# A helical minibinder against Acinetobacter septicolysin

Target, septicolysin (possibly one domain of it): MTIAEALLLRIELITKRDALQQRINNNLLIKSDAKLEDAPHILIREAFSVNREIYELTNRIEATNAVTKTIHGRKVLNVLADRKALLNQQRIIQQAIDKINVDYHLYKQDASWIHTITMNDLQKHYDEVTAQLHQCNLEIFASNWQIDLI

Starting binder, 71 residues: SREELAEELSDIAEELERRQPKALSPAFLPVFEKVMSILFGDDPKGGADELRALVERMKELLSEEDEDDDD

Folding the sequences together gives this model.
């Protein structure tokens, strides 16, 4: 299967693990006159088995990424690292945007406070990072359908 | 099914490789970023149902761009 198909399978397994967690939680306490429908120790064993499948699949995905290149000939690991760095840059700028909006509403009538960066400058930085992130995402997305899982 | 979703995403990947970046709706980018975040587990709130809805949204947005013809 391709890396893209493996990522979809992992989402399905994570959903199954979350459902097992809910069944565990719902069977920890029962009324004294009720019949236990699912034994928690069986559900926990099943959840651990699904959890093992998730991380075995994750290990195969990471091992594949370590030895492959994208459709543009870049190492998959380098493009994934660039993507993660760009996501963090987006988060940094977004936090600044959120903070300046809160401060504006708190201090808007107090002339002793000044802005050291404009909202336009923050938005411009955000848009530049977003454009770069989009290019990384396009490259990874296209490549994931052409790379077979090892 | 997972196989149907995989085929739809593969078709979208081929379409995105053929299109010029300027031919994409501004609304497409946030949807695609969310799809990528779900696939890579960056956002643990996302699941299979949300992913399927976002894929349908991407297909709608790509169809709108095909019909948007400036004379």
């Amino acid at each position: 299967m391709t890396i893209a198909e493996a990522l979809l399978l992992r989402i399905e397994l994570i959903t199954k693990r979350d459902a097992l967690q809910q069944r565990i939680n719902n069977n920890l306490l029962i009324k004294s006159d009720a019949k236990l429908e699912d034994a928690p120790h069986i559900l926990i064993r099943e959840a651990f088995s699904v959890n093992r499948e998730i991380y075995e699949l994750t290990n195969r995905i990471e091992a594949t990424n370590a030895v492959t290149k994208t459709i543009h000939g870049r190492k998959v690991l380098n493009v994934l690292a660039d993507r993660k760095a760009l996501l963090n840059q987006q988060r940094i700028i977004q936090q600044a945007i959120d903070k300046i909006n809160v401060d504006y509403h708190l201090y808007k009538q107090d002339a002793s406070w000044i802005h050291t960066i404009t909202m336009n400058d923050l938005q411009k930085h955000y848009d530049e990072v977003t454009a770069q992130l989009h290019q990384c995402n396009l490259e990874i997305f296209a490549s994931n359908w052409q790379i077979d899982l090892i | 099914s997972r196989e149907e979703l995989a085929e739809e995403l593969s078709d979208i990947a081929e379409e995105l490789e053929r299109r010029q970046p300027k031919a994409l709706s501004p609304a497409f980018l946030p949807v695609f970023e969310k799809v990528m975040s779900i696939l890579f587990g960056d956002d643990p709130k996302g699941g299979a149902d949300e992913l399927r809805a976002l894929v349908e949204r991407m297909k709608e947005l790509l169809s709108e761009e095909d019909e948007d013809d400036d004379d």

The site is mostly helical. It includes a nonpolar patch at target L7 and L8, aromatic side chains at F141 and W145, and polar groups at E12, R83, H134 and N137. The binder meets it mainly through helices 1 and 2 and the loop that follows them. All structures and binding outcomes here are computed, and none comes from experiment.

Each candidate is built on the running best, initially the starting binder. Mutations are always in the binder.

## Packing along the three helices

The first candidate carries L51->M in helix 3, where leucine only grazes target L8 and I11. Predicted affinity after the mutation is essentially unchanged. Methionine grazes the same pair, so the swap probably matters little at such a peripheral position, and it is not kept.

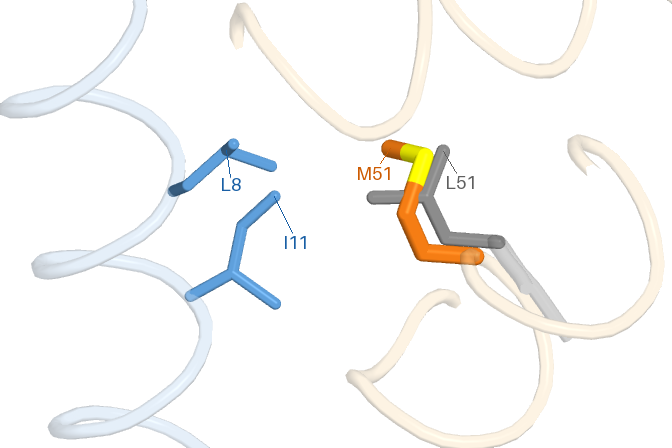
L51->M beside target L8 and I11, with the old side chain in gray, the new one in orange and target residues in blue. Dashes in these pictures mark polar contacts in a single prediction; the description keeps to bonds found in a majority of the models.

F32->R replaces a helix 2 ring that lies against target H134, N137, L138 and F141. Against the running best, it is predicted to be equivalent. Arginine still contacts L138 and F141 and hydrogen-bonds to the H134 backbone. Its long aliphatic stem may stand in for part of the ring. F32 stays.

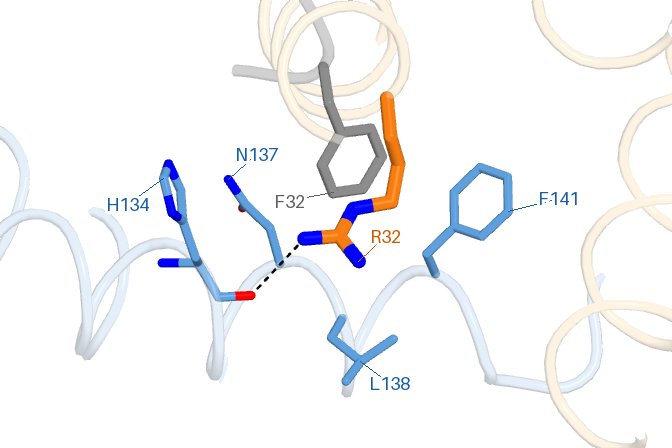
F32->R with target H134, N137, L138 and F141.

L29->K + F32->Y + F40->A alters helix 2. Besides the F32 contacts, it involves L29, which rests on target T130 and H134, and F40, which sits against target L7, L80, R83 and I140. The model flags this candidate as probably looser than the running best. Y32 keeps the ring's contacts and adds a hydrogen bond to the N137 backbone, K29 holds only H134, and A40 hardly reaches the target. Lost packing at position 40 is a plausible cause, though the mutations are not separated. All are dropped.

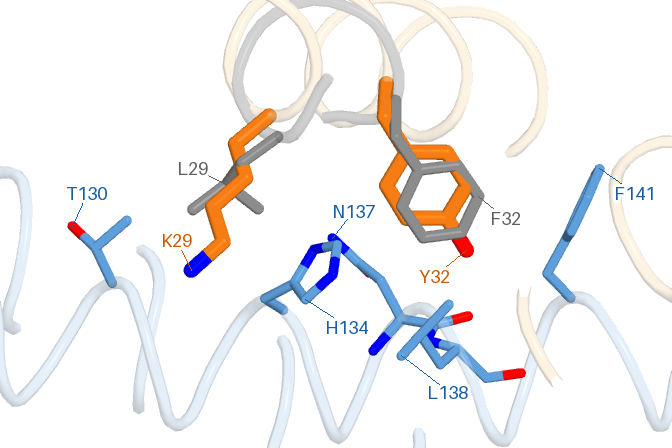
F32->Y and L29->K with target T130, H134, N137, L138 and F141.

L9->K changes a helix 1 leucine that touches target L8, F141 and W145. Predicted affinity is sharply reduced, and the mutation is rejected. Lysine retains L8 but leaves both aromatic rings, while binder S10, F32 and F40 each lose a contact. Poor accommodation of lysine at this central position may unsettle the wider interface.

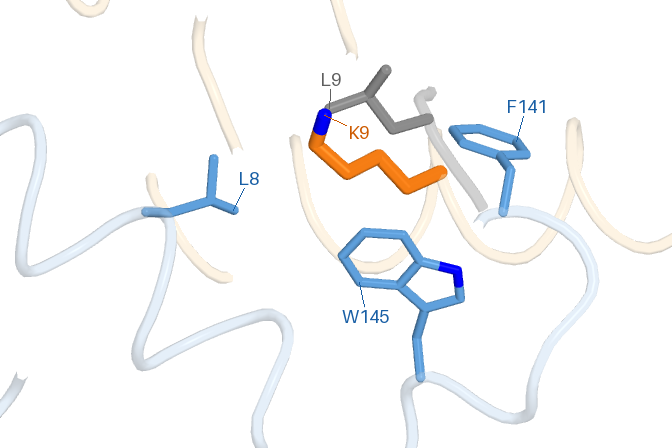
L9->K with target L8, F141 and W145.

L9->V + E33->A + F40->L trims two packed side chains, along with E33, which only brushes target Q90, T130, L133 and N137. The combination is computed to be equivalent to the running best and is set aside. V9 still meets target F141 and W145, L40 keeps L80, R83 and I140, and A33 grazes N137. Smaller nonpolar residues appear to preserve enough of the packing.

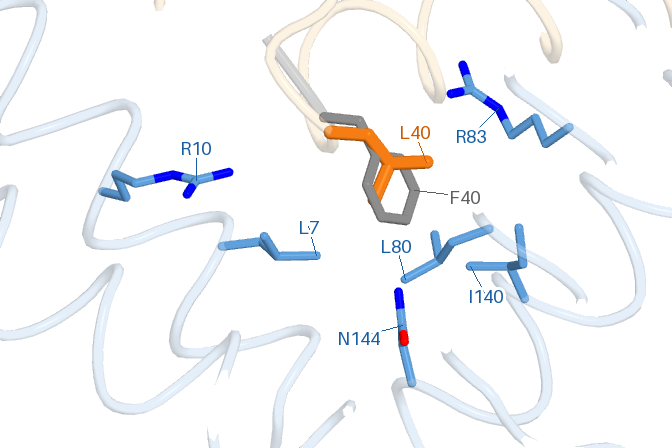
F40->L with target L7, R10, L80, R83, I140 and N144.

## The loop beside target R83

D42->L removes the aspartate that forms a salt bridge with target R83. In the prediction, it is probably indistinguishable from the running best. The pose shifts, placing L42 against target R10 and Y55. Binder E33 takes over the salt bridge and S37 hydrogen-bonds to R83, which may offset the loss. D42 is retained.

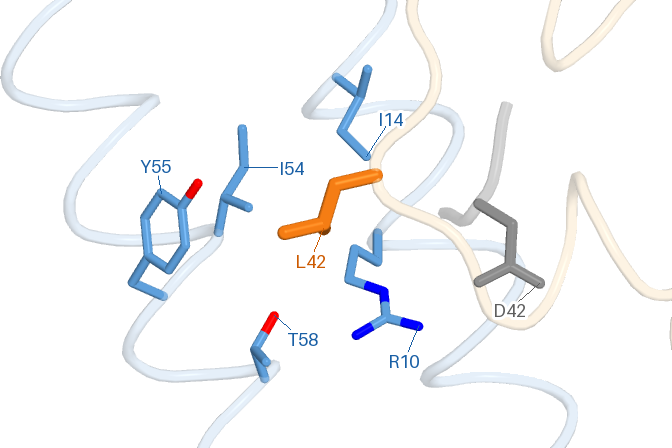
D42->L, with the old binder laid onto the new pose, near target R10, I14, I54, Y55 and T58.

D42->S replaces the same salt-bridging residue with a small polar one. Modelled affinity is about the same, and the running best stands. Serine makes no lasting target contact, but binder E33 again pairs with R83. The arginine seems able to accept an acidic partner from either position.

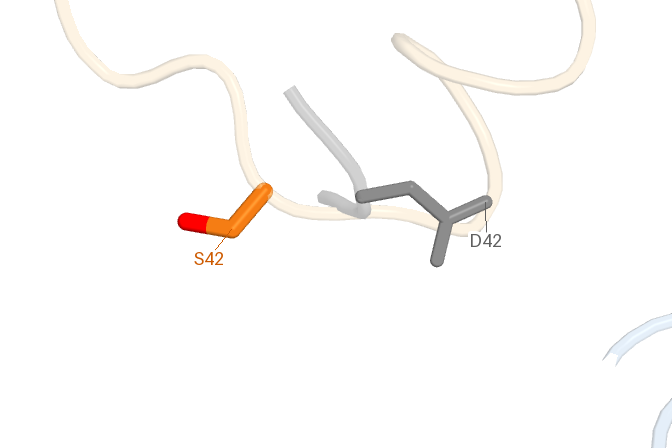
D42->S, with the old binder laid onto the new pose and no target residue near enough to draw.

## Contacts from helices 1 and 2

L9->E puts an acid in place of the leucine contacting target L8, F141 and W145. Compared with the running best, predicted binding is equivalent. Glutamate maintains all of those contacts, presumably through its methylene groups. Charge as such therefore cannot explain the lysine result; the sign of the charge or the ability to stay against the rings may matter more. L9 remains.

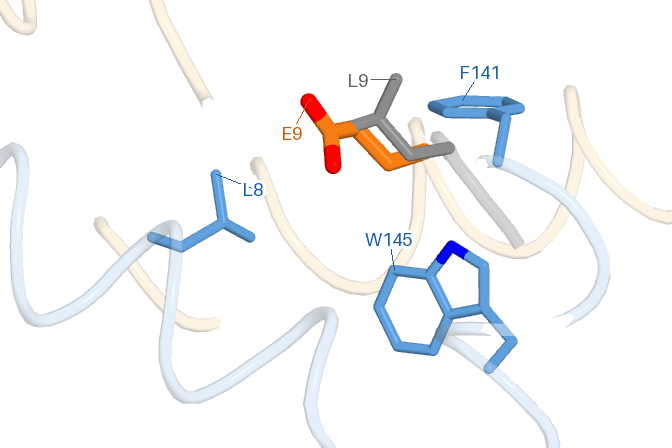
L9->E with target L8, F141 and W145.

E33->H + M36->H + L39->Y introduces rings along helix 2. E33 has only marginal contacts, L39 touches target L8, and M36 lies on target N137, I140 and F141, with a backbone-mediated hydrogen bond to R83. The model flags the candidate as probably far looser, and it is discarded. H33 reaches target L133 and H134, and Y39 spreads over A4, L7 and L8. H36 bonds to the N137 backbone but gives up I140 and R83. A short polar ring may fit poorly where flexible methionine sat, although no candidate tests that alone.

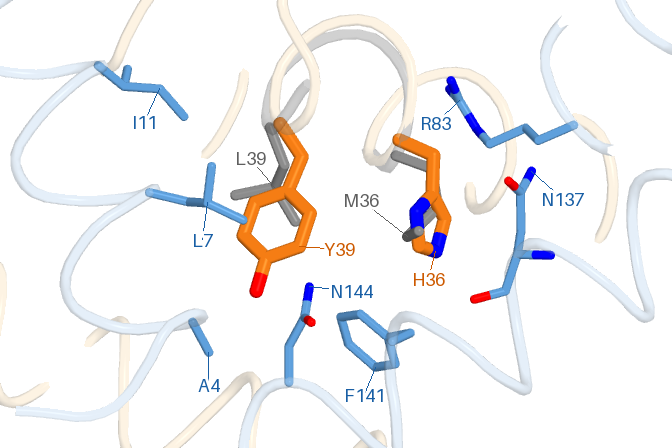
L39->Y and M36->H with target A4, L7, I11, R83, N137, F141 and N144.

E33->D shortens the acid that skims the surface around target N137. Predicted affinity is effectively unchanged. Aspartate hydrogen-bonds to target H134 and N137, while binder L9 and S10 come away from target W145. These gains and losses may cancel, and the mutation is not adopted.

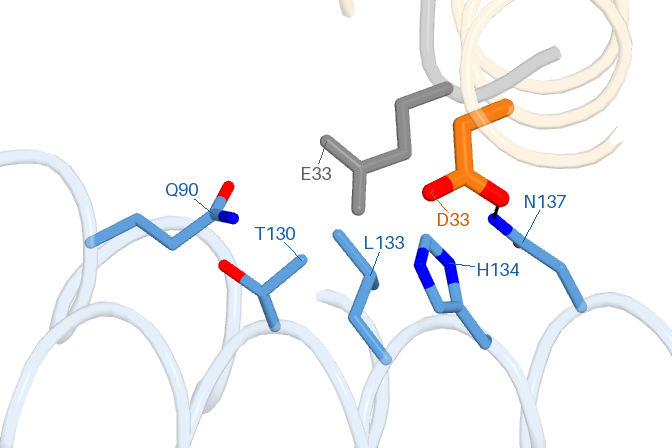
E33->D with target Q90, T130, L133, H134 and N137.

R2->Y replaces an arginine that lies over target L8 and L9 and forms a salt bridge with target E12. It is modelled as equivalent to the running best. Tyrosine covers both leucines and E12, with a backbone-mediated hydrogen bond to the latter. Ring packing may compensate for the lost charge pair. R2 stays.

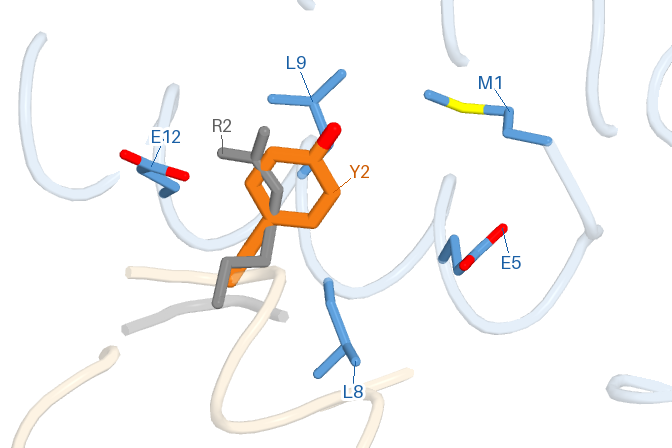
R2->Y with target M1, E5, L8, L9 and E12.

## The H134 edge and the L7–L8 patch

L29->Q substitutes an amide for the leucine resting on target T130 and H134. The prediction flags it as probably tighter, and it becomes the running best. Glutamine keeps H134 and releases T130, while binder E33 gains a hydrogen bond to H134. Elsewhere, binder L9 and S10 lose target W145, and binder E3 approaches the like-charged target E5. Glutamine may sit comfortably at this polar edge, but these mixed changes do not clearly explain the gain.

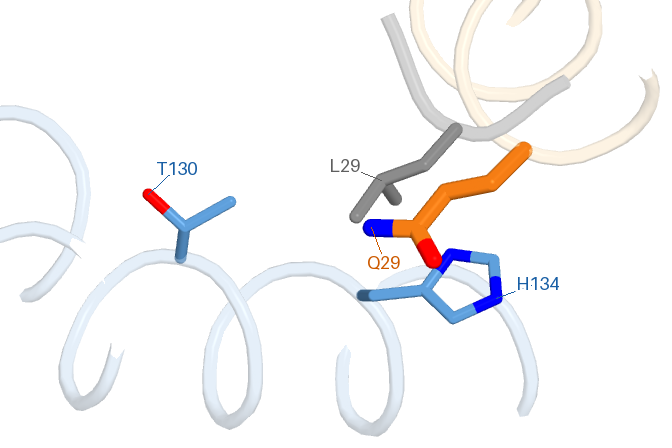
L29->Q with target T130 and H134.

S10->R + L39->M + F40->L comes next. In the running best, S10 skims target W145 and Q146, L39 only grazes the region around target L7 and L8, and F40 contacts target L7, L80 and I140. Predicted affinity is improved, and all three mutations are carried forward. R10 forms a salt bridge with target E5 and lies against W145, M39 settles on L7 and L8, and L40 meets R83 and I140. Binder A6 and L9 regain W145, and the E3–E5 repulsion disappears. Longer reach and better charge pairing probably contribute, but no single mutation can be credited.

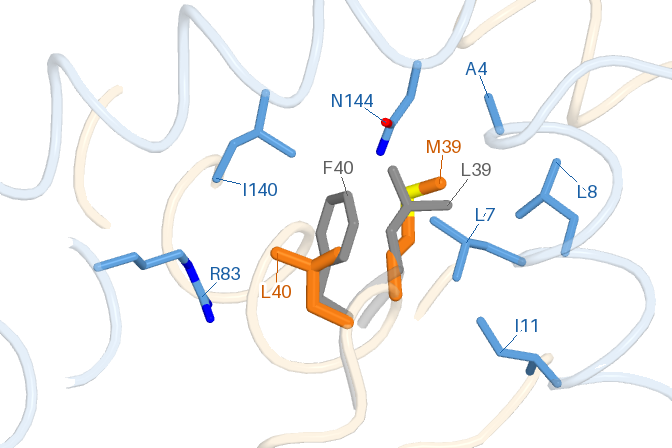
F40->L and L39->M with target A4, L7, L8, I11, R83, I140 and N144.

## Helix 3, the loop and the F141 face

A53->P changes a helix 3 residue with no persistent target contact. Against the running best, it is predicted to be equivalent. Proline also stays clear of the target, which probably explains the result. It can destabilize helices in general, and it is not kept.

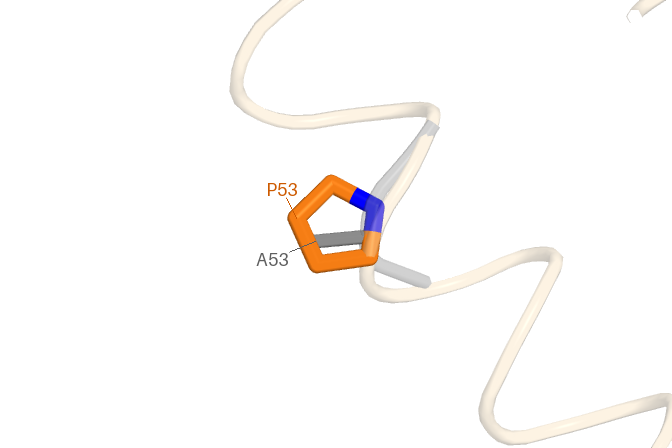
A53->P, with no target residue close enough to draw.

E17->Q + D42->E + K59->R is a conservative set. E17 touches target A142, D42 pairs with target R83, and K59 has no stable contact. The model rates it as probably indistinguishable from the running best, which stands. Each replacement repeats its predecessor's role, consistent with the similar chemistry. Binder E33 moves from target H134 and N137 to R83.

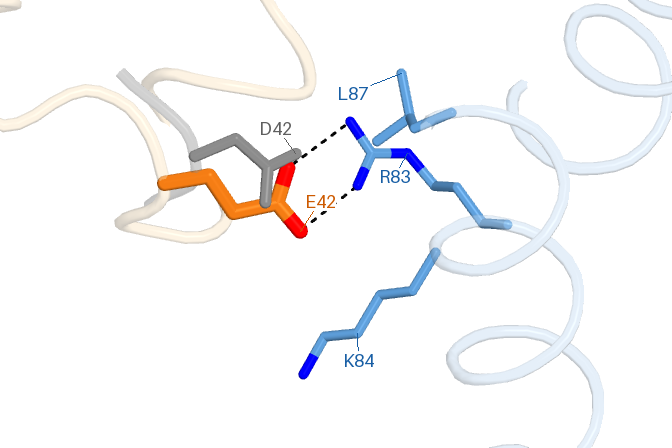
D42->E with target R83, K84 and L87.

I12->V + E33->Q + M39->W alters the residues contacting target F141, the H134–N137 pair and the L7–L8 patch, respectively. Computed affinity is roughly unchanged, so the set is left behind. V12 keeps F141, and Q33 hydrogen-bonds to target Q90. W39 extends across target A4, L7, L8, F141 and N144 and bonds to the A4 backbone. That broader coverage may be offset by losses, including the salt bridge from binder R10 to target E5.

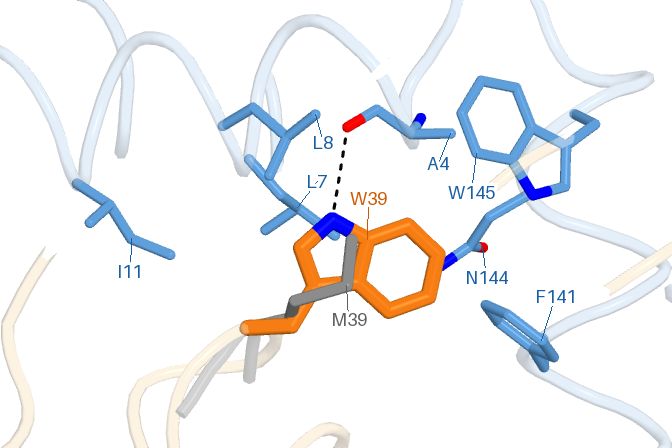
M39->W with target A4, L7, L8, I11, F141, N144 and W145.

I12->Y enlarges the isoleucine that sits against target F141. Relative to the running best, predicted binding is much weaker, and I12 is retained. Tyrosine scarcely reaches F141, and binder E33 loses its contacts with target H134 and its packing against N137. E33 has shifted before without penalty, so the likelier explanation is that the bulky ring fits poorly where isoleucine or valine is accommodated.

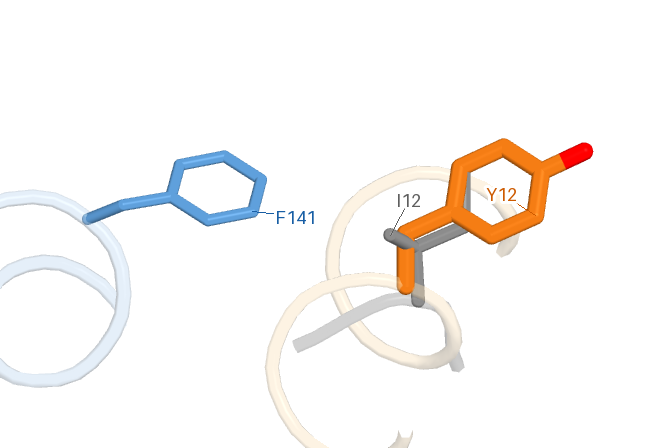
I12->Y with target F141.

D42->E, now alone, lengthens the acid paired with target R83. The prediction marks it as probably indistinguishable from the running best. The salt bridge persists and binder S37 adds a hydrogen bond to R83, while binder E33 releases target H134. The loop appears to tolerate either length of acid, and D42 stays.

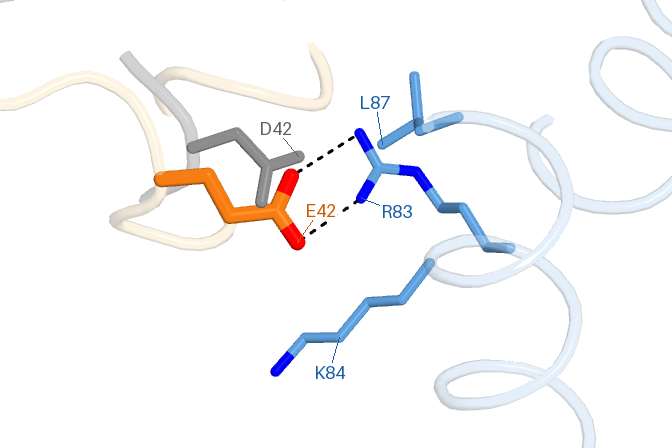
D42->E alone, with target R83, K84 and L87.

Q29->F + D42->E + A48->L changes the residues touching target H134 and R83, plus a helix 3 alanine that brushes target I11 and T15. Predicted affinity is again about the same, and the candidate is not adopted. F29 keeps H134, E42 keeps the salt bridge, and L48 reaches target I11 and E12. Binder I12 loses F141 and E33 loses H134, possibly cancelling the added packing. The result also suggests that position 29 need not be polar.

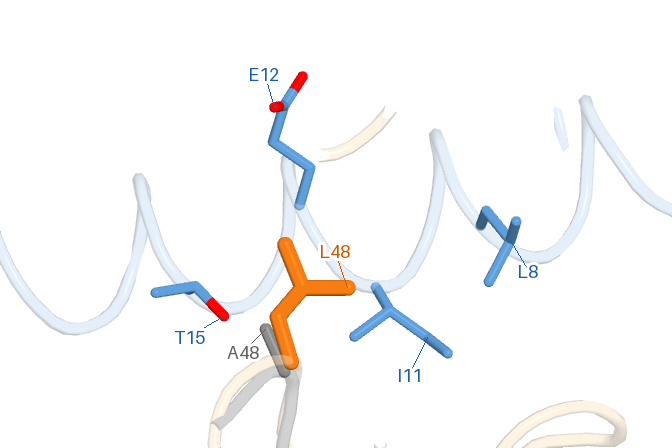
A48->L with target L8, I11, E12 and T15.

## What the target wants

The best design overall carries S10->R + L29->Q + L39->M + F40->L. It is predicted to bind far more strongly than the starting binder, with a confidently modelled interface.

Final binder: SREELAEELRDIAEELERRQPKALSPAFQPVFEKVMSIMLGDDPKGGADELRALVERMKELLSEEDEDDDD

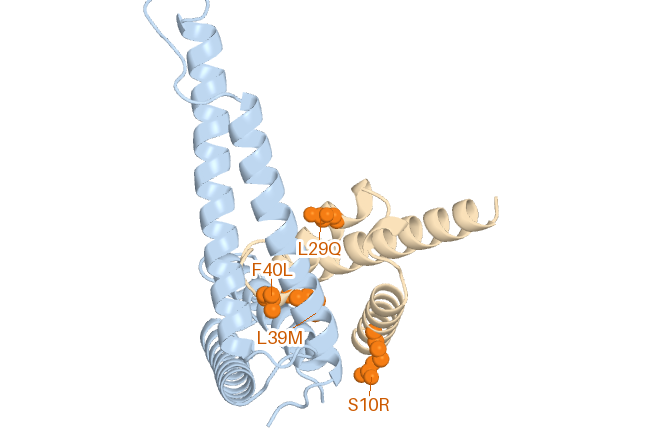
The final complex, with the target in pale blue, the binder in pale orange and side chains that differ from the start as orange spheres.

The predictions favor a largely nonpolar face around target F141, supplied by binder L9, I12, A13, L16, F32 and M36. Binder A6, L9, R10 and A13 cover target W145. Position 9 appears to need a side chain that stays against F141, and position 12 a compact, branched one. Nearby, the favored design places flexible M39 on target L7 and L8, and L40 on target R83 and I140.

Around this core, the models favor complementary polar groups: binder R2 at target E12, R10 at target E5, an acid at 42 or 33 for target R83, and Q29 and E33 beside target H134. These contacts are fairly forgiving, since several can be lost or exchanged with little predicted effect. Added bulk at positions 39 and 48 brings no predicted gain in the combinations tried.

The clearest substitutions to avoid are lysine at 9 and tyrosine at 12. Alanine at 40 and histidine at 36 also warrant caution, although each appears only alongside other mutations.